The target is the MmyB-like transcription regulator ligand binding domain-containing protein from Bifidobacterium.

Target sequence: MEFQPMIHPRIHRTHPDIDQQDILEVWRNALVSAPVINSQGSRKVWLTLGFDGQGRLMELASVNDDARLWMVFHAMTPPSRKTLREFLTRGRD

Starting nanobody binder, numbered sequentially along the chain: QVQLQESGGGLVQAGGSLRLSCAVSGIIVSMSAMYWYRQAPGKQRELVAIIITDRSIEYADSAKGRFTISRDNTKNTVYLQMDNLKPEDTAVYYCDARRYNRDYWGQGTQVTVSS

Here is the predicted structure of the unmutated complex.
Amino acid sequence: MEFQPMIHPRIHRTHPDIDQQDILEVWRNALVSAPVINSQGSRKVWLTLGFDGQGRLMELASVNDDARLWMVFHAMTPPSRKTLREFLTRGRD
Amino acid sequence: QVQLQESGGGLVQAGGSLRLSCAVSGIIVSMSAMYWYRQAPGKQRELVAIIITDRSIEYADSAKGRFTISRDNTKNTVYLQMDNLKPEDTAVYYCDARRYNRDYWGQGTQVTVSS
């Protein structure tokens, strides 16, 4: 069963060109999702990179609580340079 | 069922050019992050180039100014144009697609650059 996040209403208010359906498309079809990393693995913020239904590349930031509820509190298109660099330089496997 | 098939490798003289192709089925190239890697004998596999969108393209330092990654979304195909080739470019070149938090690899194509 697909897990659907809650989306903070402030995102659309500050970014009128990004609506909840755009964010849900990115969430469902993510290229990659990863926690904001420290060496102890204690971070609770996740970054997600993906395409929305319009073909825009977008970054999301989300939090998760112990009830398995995800809240997307940030969305940005195009993604920040930092986020692109992290995915563009992904591991050397 | 995702499949990636590289082609276009071969033997070429130093200073020459080759164009590699990566034909993709089972996922949409324009909705994926696409990569070229290479692995030379005795070396670790290394990143060569990345394309996510036509405006989100990056190159390894060894490739900058000589190699160009591109794609044809109607053919669901990614390319690596390699110019001014050097013997140190000799390697097996691999295509990689990332989507759904997963990586899908091709089998590779051999590039050999002679002096």
């Amino acid at each position: 069963m697909e897990f659907q996040p809650m989306i903070h209403p402030r995102i659309h208010r500050t970014h009128p060109d990004i609506d909840q359906q755009d964010i849900l498309e990115v969430w469902r079809n993510a290229l990659v999702s990863a926690p904001v990393i420290n060496s102890q693995g204690s971070r609770k913020v996740w970054l997600t990179l993906g395409f929305d239904g319009q073909g825009r590349l977008m970054e999301l930031a989300s939090v998760n609580d112990d009830a398995r509820l995800w809240m997307v509190f940030h969305a940005m298109t195009p993604p920040s340079r930092k986020t692109l660099r992290e995915f563009l330089t992904r591991g050397r496997d | 069922q995702v499949q990636l098939q590289e082609s276009g490798g071969g033997l070429v003289q130093a200073g020459g050019s080759l164009r590699l192709s990566c034909a993709v089925s089972g996922i949409i190239v324009s909705m994926s992050a696409m990569y070229w890697y290479r692995q030379a004998p005795g070396k670790q596999r290394e990143l060569v180039a990345i394309i996510i969108t036509d405006r989100s393209i990056e190159y390894a330092d060894s490739a900058k100014g000589r190699f160009t990654i591109s794609r044809d979304n109607t053919k669901n195909t990614v390319y690596l144009q390699m110019d001014n080739l050097k013997p140190e470019d000799t390697a097996v070149y691999y295509c990689d697609a990332r989507r759904y938090n997963r990586d899908y690899w091709g089998q590779g194509t051999q590039v050999t650059v002679s002096s």

All structures and outcomes here are computed, and none has experimental confirmation.

The first design combines Y35->M in the binder's CDR1 with E58->W in CDR2. Neither original residue keeps steady contact with the target. With these mutations, the binder is predicted to bind far worse, and it has no reliable pose. The contacts do not explain why, and either change could be responsible. The starting binder remains the current lead.

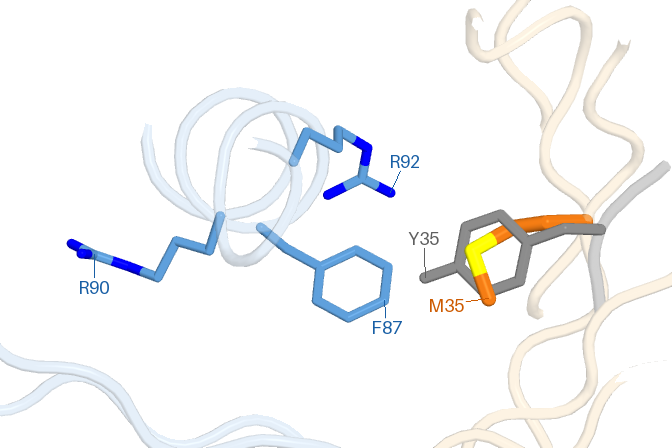
Y35->M near target F87, R90 and R92, with the old side chain gray, the new one orange and target residues blue. Only one of the repeated predictions is pictured each time, with dashes for its possible hydrogen bonds; the discussion ignores those that don't recur across predictions.

Y100->M changes a CDR3 residue whose backbone hydrogen-bonds to the backbone of target A30. Predicted affinity drops sharply, and the complex no longer settles into a convincing arrangement. Methionine offers the same backbone groups, so the tyrosine ring may help hold the loop where that bond can form.

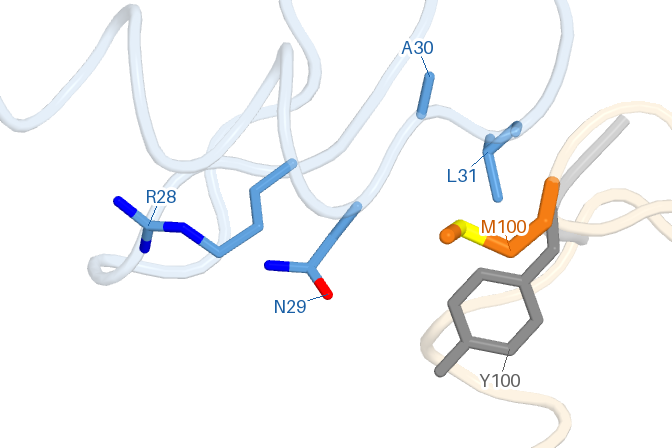
Y100->M beside target R28, N29, A30 and L31.

Y35->K and R99->K replace the binder's unengaged tyrosine and a CDR3 arginine that rests on target L31. The pair is expected to make little difference to binding, and the current lead stays. K35 grazes target G91, while K99 brushes N29, A30 and L31. Binder M31, L47 and Y100 pick up packing on target G55, R92 and N29, respectively. Lysine preserves the positive charge at 99, which may help explain the tolerance.

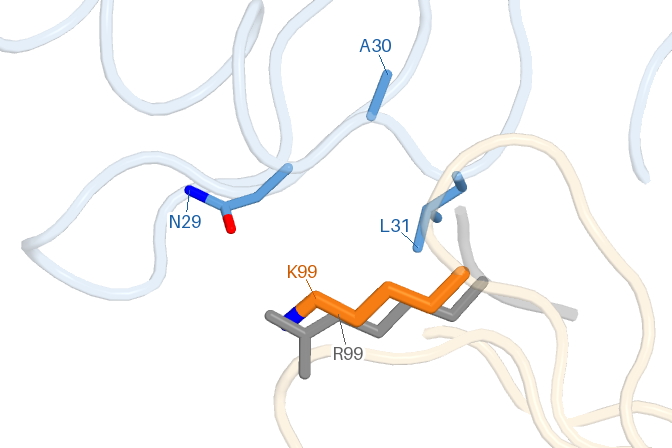
R99->K beside target N29, A30 and L31.

Consider T53->N with N101->R. Binder T53, in CDR2, packs against target F51 and L57, while N101, in CDR3, hydrogen-bonds to the backbones of target L31 and S33. Predicted affinity rises, and this design becomes the current lead. N53 only skims target L57, but R101 packs on M1 and A30 and hydrogen-bonds to S33 and the backbones of W27 and A30. Binder A33 and Y100 gain packing as R98 and R99 lose some. Arginine's reach is a plausible advantage, though this pair alone cannot establish it.

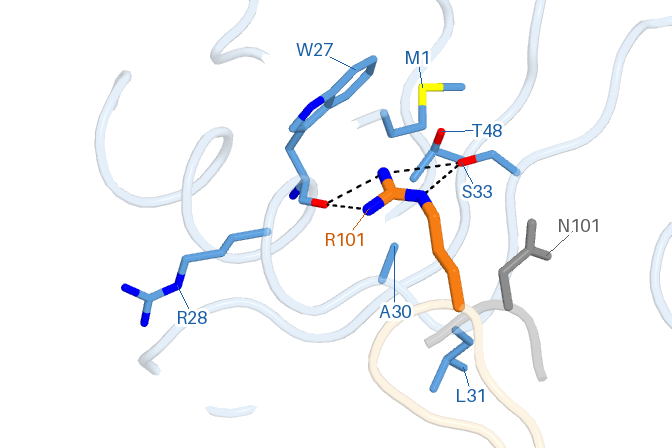
N101->R among target M1, W27, A30, L31 and S33.

M31->L and A33->S both lie in CDR1, where the methionine touches target F51 and G55 and the alanine touches target L31. The computed verdict is much weaker binding, with no dependable pose. Branched leucine may fit less well than flexible methionine, or serine's hydroxyl may be unwelcome beside a hydrophobic side chain.

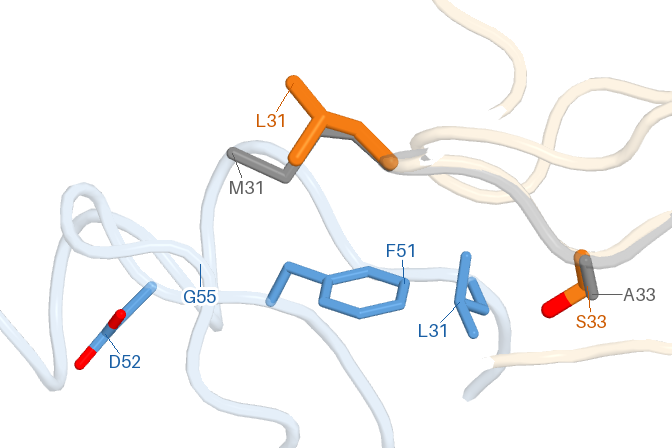
M31->L and A33->S, laid onto the earlier design's pose, with target L31, F51 and G55.

N53->R and S56->Y enlarge two CDR2 residues. Both lightly touch target L57, and S56 also grazes L84. With both in place, the modelled binder holds the target far less well. R53 packs on target F51 and hydrogen-bonds to the G55 backbone, and Y56 lies against L57 and L84, while binder A33 loses target L31. The extra bulk may make local contacts at the expense of the overall fit.

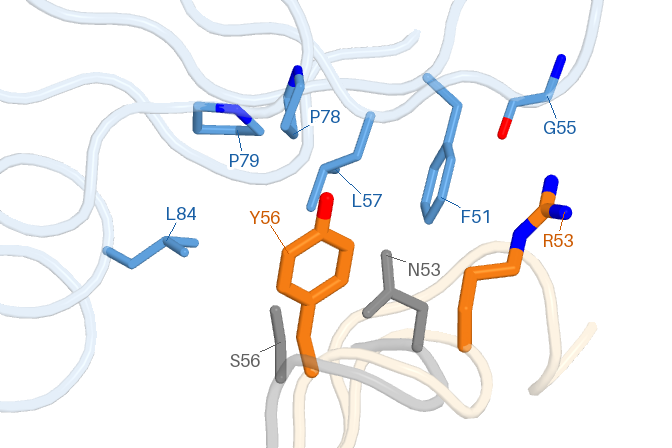
N53->R and S56->Y with target F51, G55, L57 and L84.

The next design pairs I52->V with R98->I. Binder I52 nestles against target F51, L57 and L88, and R98 packs on target L31 and hydrogen-bonds to its backbone. Expected affinity falls steeply, and the binder's placement becomes uncertain. Valine would fill less of the hydrophobic patch, and isoleucine has no side-chain hydrogen-bond donor, so either loss could matter.

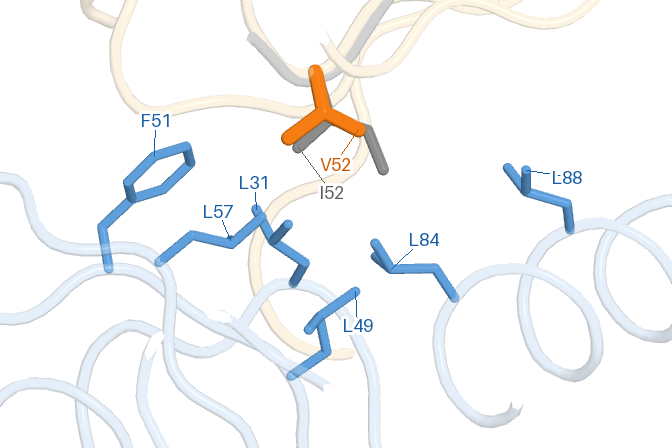
I52->V, laid onto the earlier design's pose, with target F51, L57 and L88.

R101->N restores the original residue in place of the arginine that touches target M1, W27, A30 and S33. This mutation is predicted to impair binding. N101 still hydrogen-bonds to the backbones of target A30 and S33, but the W27 bond and the packing on M1 and A30 disappear. Binder R98 regains target V32, and A33 loses target L31. Made alone, the reversal shows that the prediction prefers arginine, probably for its longer reach. R101 stays.

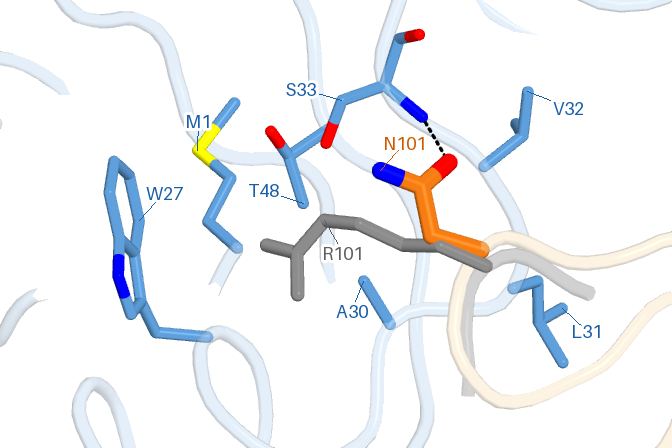
R101->N among target M1, W27, A30 and S33.

Take S56->A, which removes the hydroxyl from a binder serine that grazes target L57 and L84. Modelled affinity is raised, and A56 joins the current lead. The alanine lightly touches target L84 and L88, and binder framework residue Y37 now packs on target R92. A methyl group probably suits these leucines better than a hydroxyl, which is costly to shield from water without a hydrogen-bond partner.

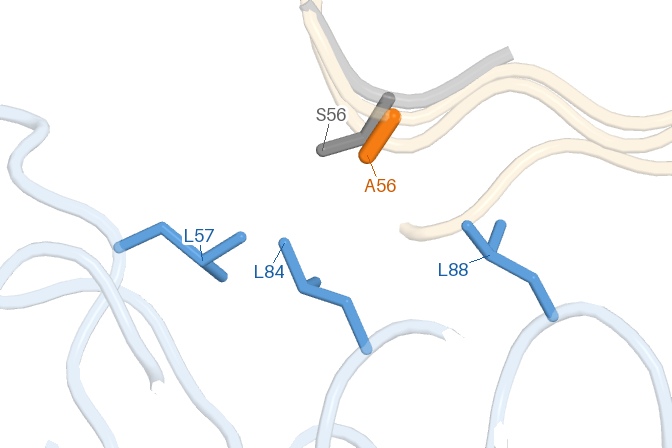
S56->A near target L57, L84 and L88.

Y100->G and R101->N alter neighbors in CDR3. Y100 packs on target N29, R101 contacts W27, A30 and S33, and both pair with the A30 backbone. The prediction is severely worsened binding, without a trustworthy pose. R101->N alone carried a smaller penalty, so glycine probably adds to the damage by removing the ring and loosening the loop.

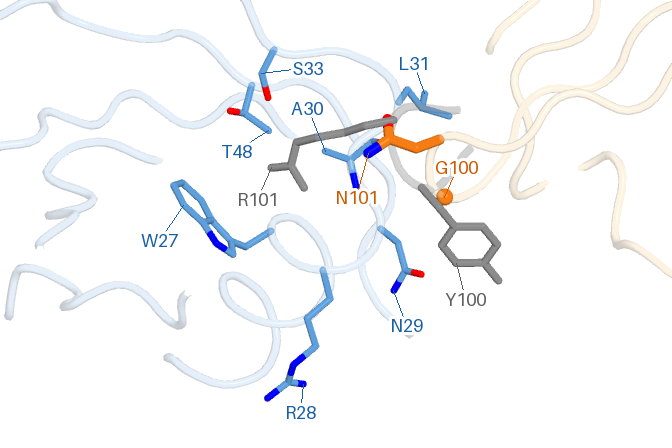
Y100->G and R101->N with target W27, N29, A30 and S33.

N53->I and I57->W are both in CDR2. The asparagine just reaches target L57, and the isoleucine has no lasting target contact. With these changes, the binder is expected to bind much more weakly. I53 packs on target F51 and L57, and W57 on L84, but the pose shifts and binder A33 leaves target L31. The large tryptophan may force this repositioning, although its effect cannot be separated from that of I53.

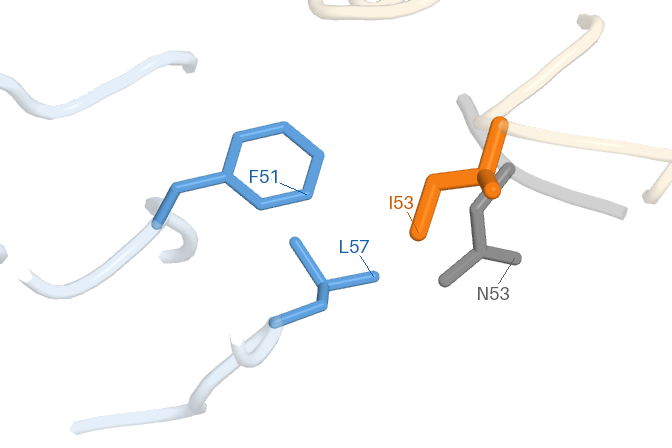
N53->I beside target F51 and L57.

I50->V shortens a CDR2 side chain that packs on target L88, while A56->L enlarges one that brushes L84 and L88. Predicted affinity goes down. V50 now meets target T89, L56 packs on L84, and binder Y35 hydrogen-bonds to the L88 backbone. However, binder A33, Y37 and E58 lose their packing on target L31, R92 and L88, respectively. Together with the Y56 design, this hints that position 56 is best kept small, though both had a second mutation.

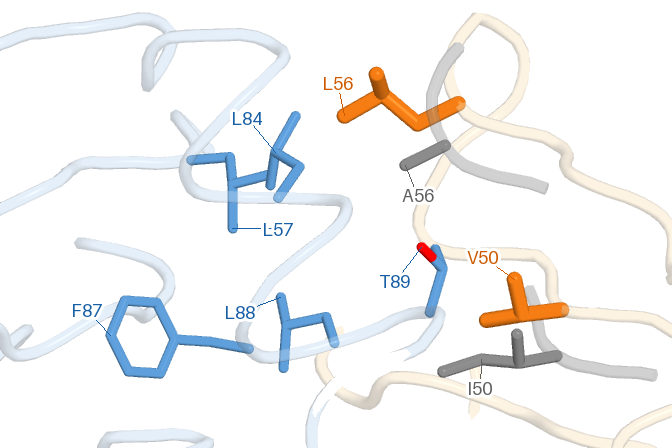
I50->V and A56->L with target L84, L88 and T89.

S30->I in CDR1 accompanies R99->S in CDR3. The old contacts are slight: S30 with target F51, and R99 with N29, A30 and L31. In the model, the pair greatly impairs binding and leaves no well-defined complex. Such light contacts do not explain the loss, which might involve loop shape or the missing charge at 99.

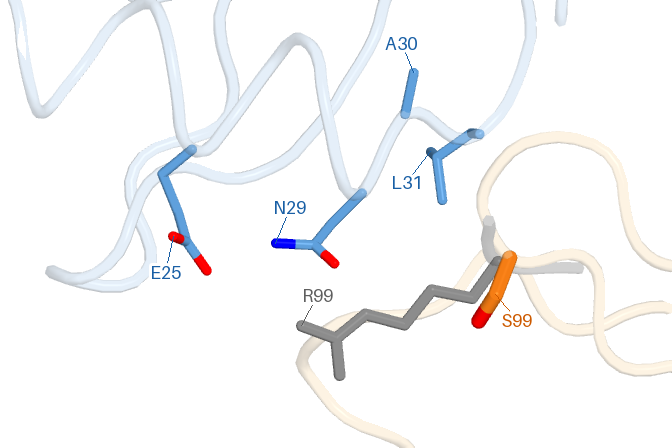
R99->S, laid onto the earlier design's pose, near target N29, A30 and L31.

Now consider I57->L with D96->S. Binder I57 has no steady partner, and D96, in CDR3, forms a salt bridge with target R92. Computed affinity increases, and both mutations enter the current lead. Binder L57 packs on target R81, L84 and R85, and its backbone hydrogen-bonds to R81. S96 holds R92 through a hydrogen bond. Binder Y35 packs on target L88 and bonds to its backbone, and N53 packs on target L57, while A33, E58 and R98 each give up a contact. Leucine branches farther from the backbone than isoleucine and may fit this helix better, but neither mutation is tested alone.

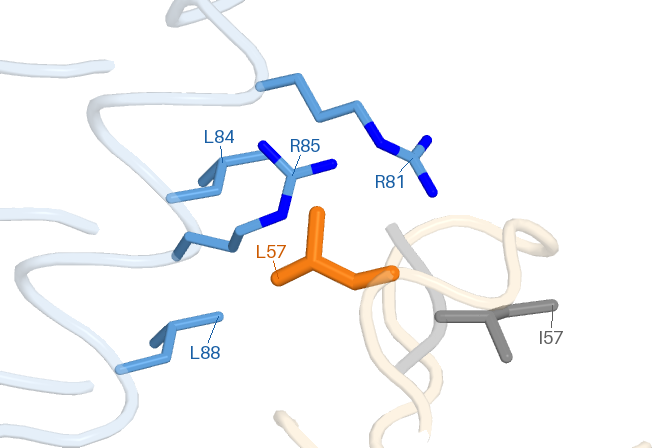
I57->L against target R81, L84, R85 and L88.

E58->Y and Y100->G replace the binder's salt bridge to target R85 and the residue that packs on N29 and pairs with the A30 backbone. The predicted verdict is far weaker binding. Y58 packs on target T89, as do binder L47 and I50, but G100 only skims N29, A30 and L31. Binder L57 gains a backbone bond to target R85 but stops packing on R81, and R98 loses its bonds to the L88 and R90 backbones. The Y100->M result makes the missing ring a likely cause, and the lost salt bridge may contribute.

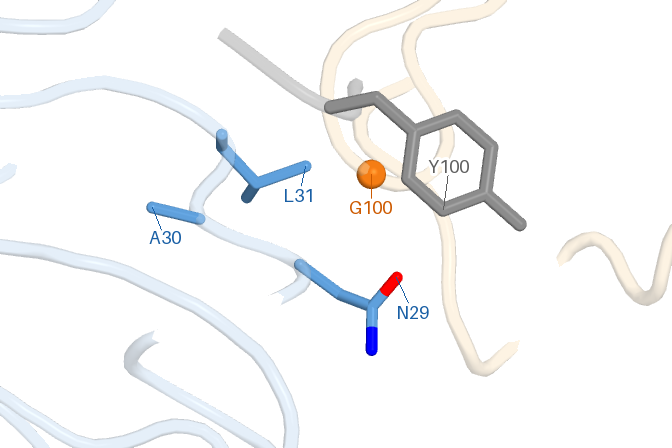
Y100->G beside target N29, A30 and L31.

I52->L and R99->S change the binder's contact with target F51, L57 and L88 and its arginine resting on L31. With this pair, the binder is predicted to bind much worse, and no clear pose emerges. Leucine matches isoleucine in size, so shape may matter at 52. However, R99->S also appeared in an earlier design with a large loss and could account for both.

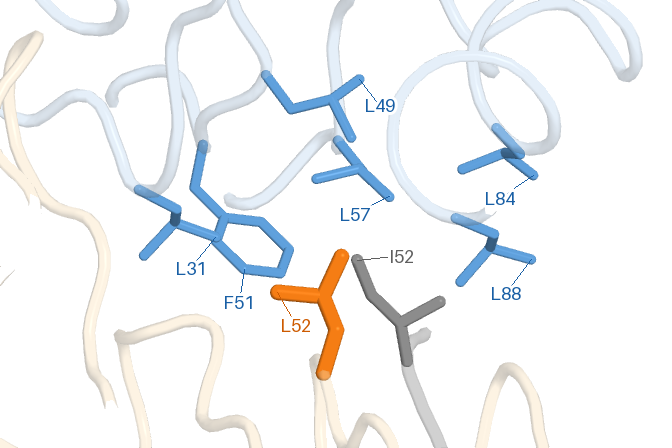
I52->L among target F51, L57 and L88.

Y35->L and R98->G remove two side chains that hydrogen-bond to the target L88 backbone and pack on R92. Y35 also packs on L88, and R98 touches target L31 and bonds to the R90 backbone. Modelled affinity plunges, and the binder cannot be placed with confidence. Neither new residue can supply those side-chain hydrogen bonds, which probably help secure the end of the target helix.

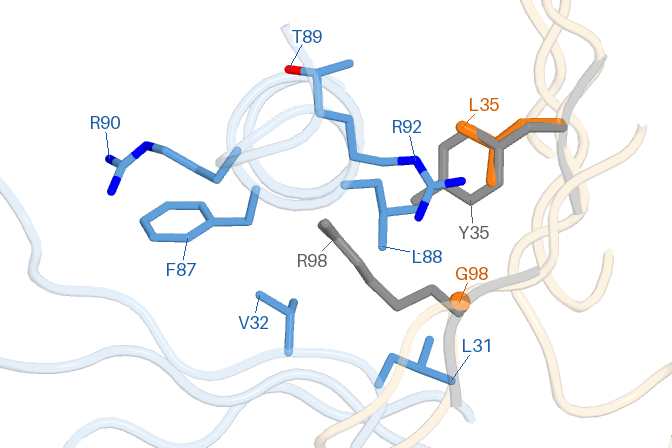
Y35->L and R98->G, laid onto the earlier design's pose, with target L31, L88, R90 and R92.

L57->Q comes with R102->S. Binder L57 sits on target R81, L84 and R85, while R102, in CDR3, grazes target L31. The pair is expected to weaken binding greatly. Neither new residue holds a steady contact, the pose moves, and binder I52 and N53 lose their packing on target F51 and L57, respectively. Polar glutamine is the likelier cause, since the leucine makes the more extensive contacts, but R102->S cannot be excluded.

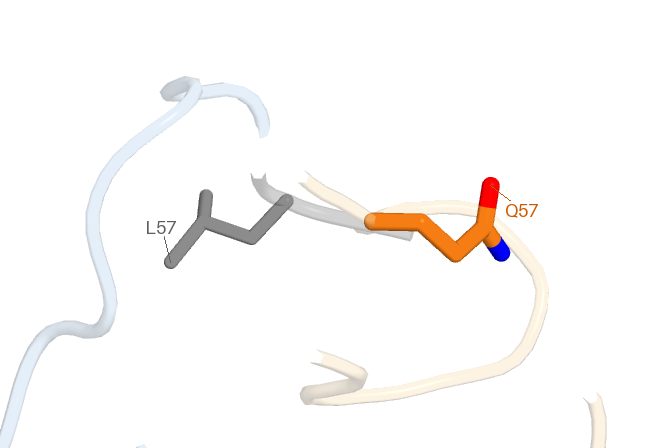
L57->Q, with the old binder laid onto the new pose and no target residue close enough to be drawn.

The best design overall carries T53->N, S56->A, I57->L, D96->S and N101->R. It has a confidently modelled interface and is predicted to bind far better than the starting nanobody.

Final sequence: QVQLQESGGGLVQAGGSLRLSCAVSGIIVSMSAMYWYRQAPGKQRELVAIIINDRALEYADSAKGRFTISRDNTKNTVYLQMDNLKPEDTAVYYCSARRYRRDYWGQGTQVTVSS

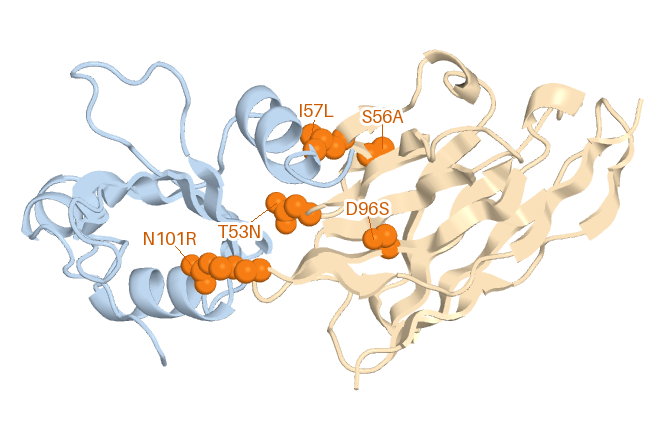
The whole final complex, with the target pale blue, the binder pale orange and side chains that differ from the start as orange spheres.

The predictions favor a binder that holds three areas of this target. Along target W27 to S33, they favor CDR3 backbone pairing with A30, supported by tyrosine at binder position 100 and a long hydrogen-bonding arginine at 101. Both preferences rest on single mutations. A long, positively charged residue also seems suitable at 99.

On the hydrophobic surface of target F51, L57, L84 and L88, they favor moderately sized nonpolar side chains: binder M31, I52 and L57, with a small alanine at 56. Of these, only the alanine is tested alone. Around target R85 to R92, the preferred design uses polar partners, with binder E58 pairing with R85, S96 with R92, and the Y35 and R98 side chains bonding to the target backbone.

The changes to avoid, according to these predictions, are losing the ring at binder position 100 and shortening 101 to asparagine. Paired mutations also argue, less firmly, against bulky residues at 53 and 56, tryptophan or glutamine at 57, serine at 99, and replacing I52 or R98.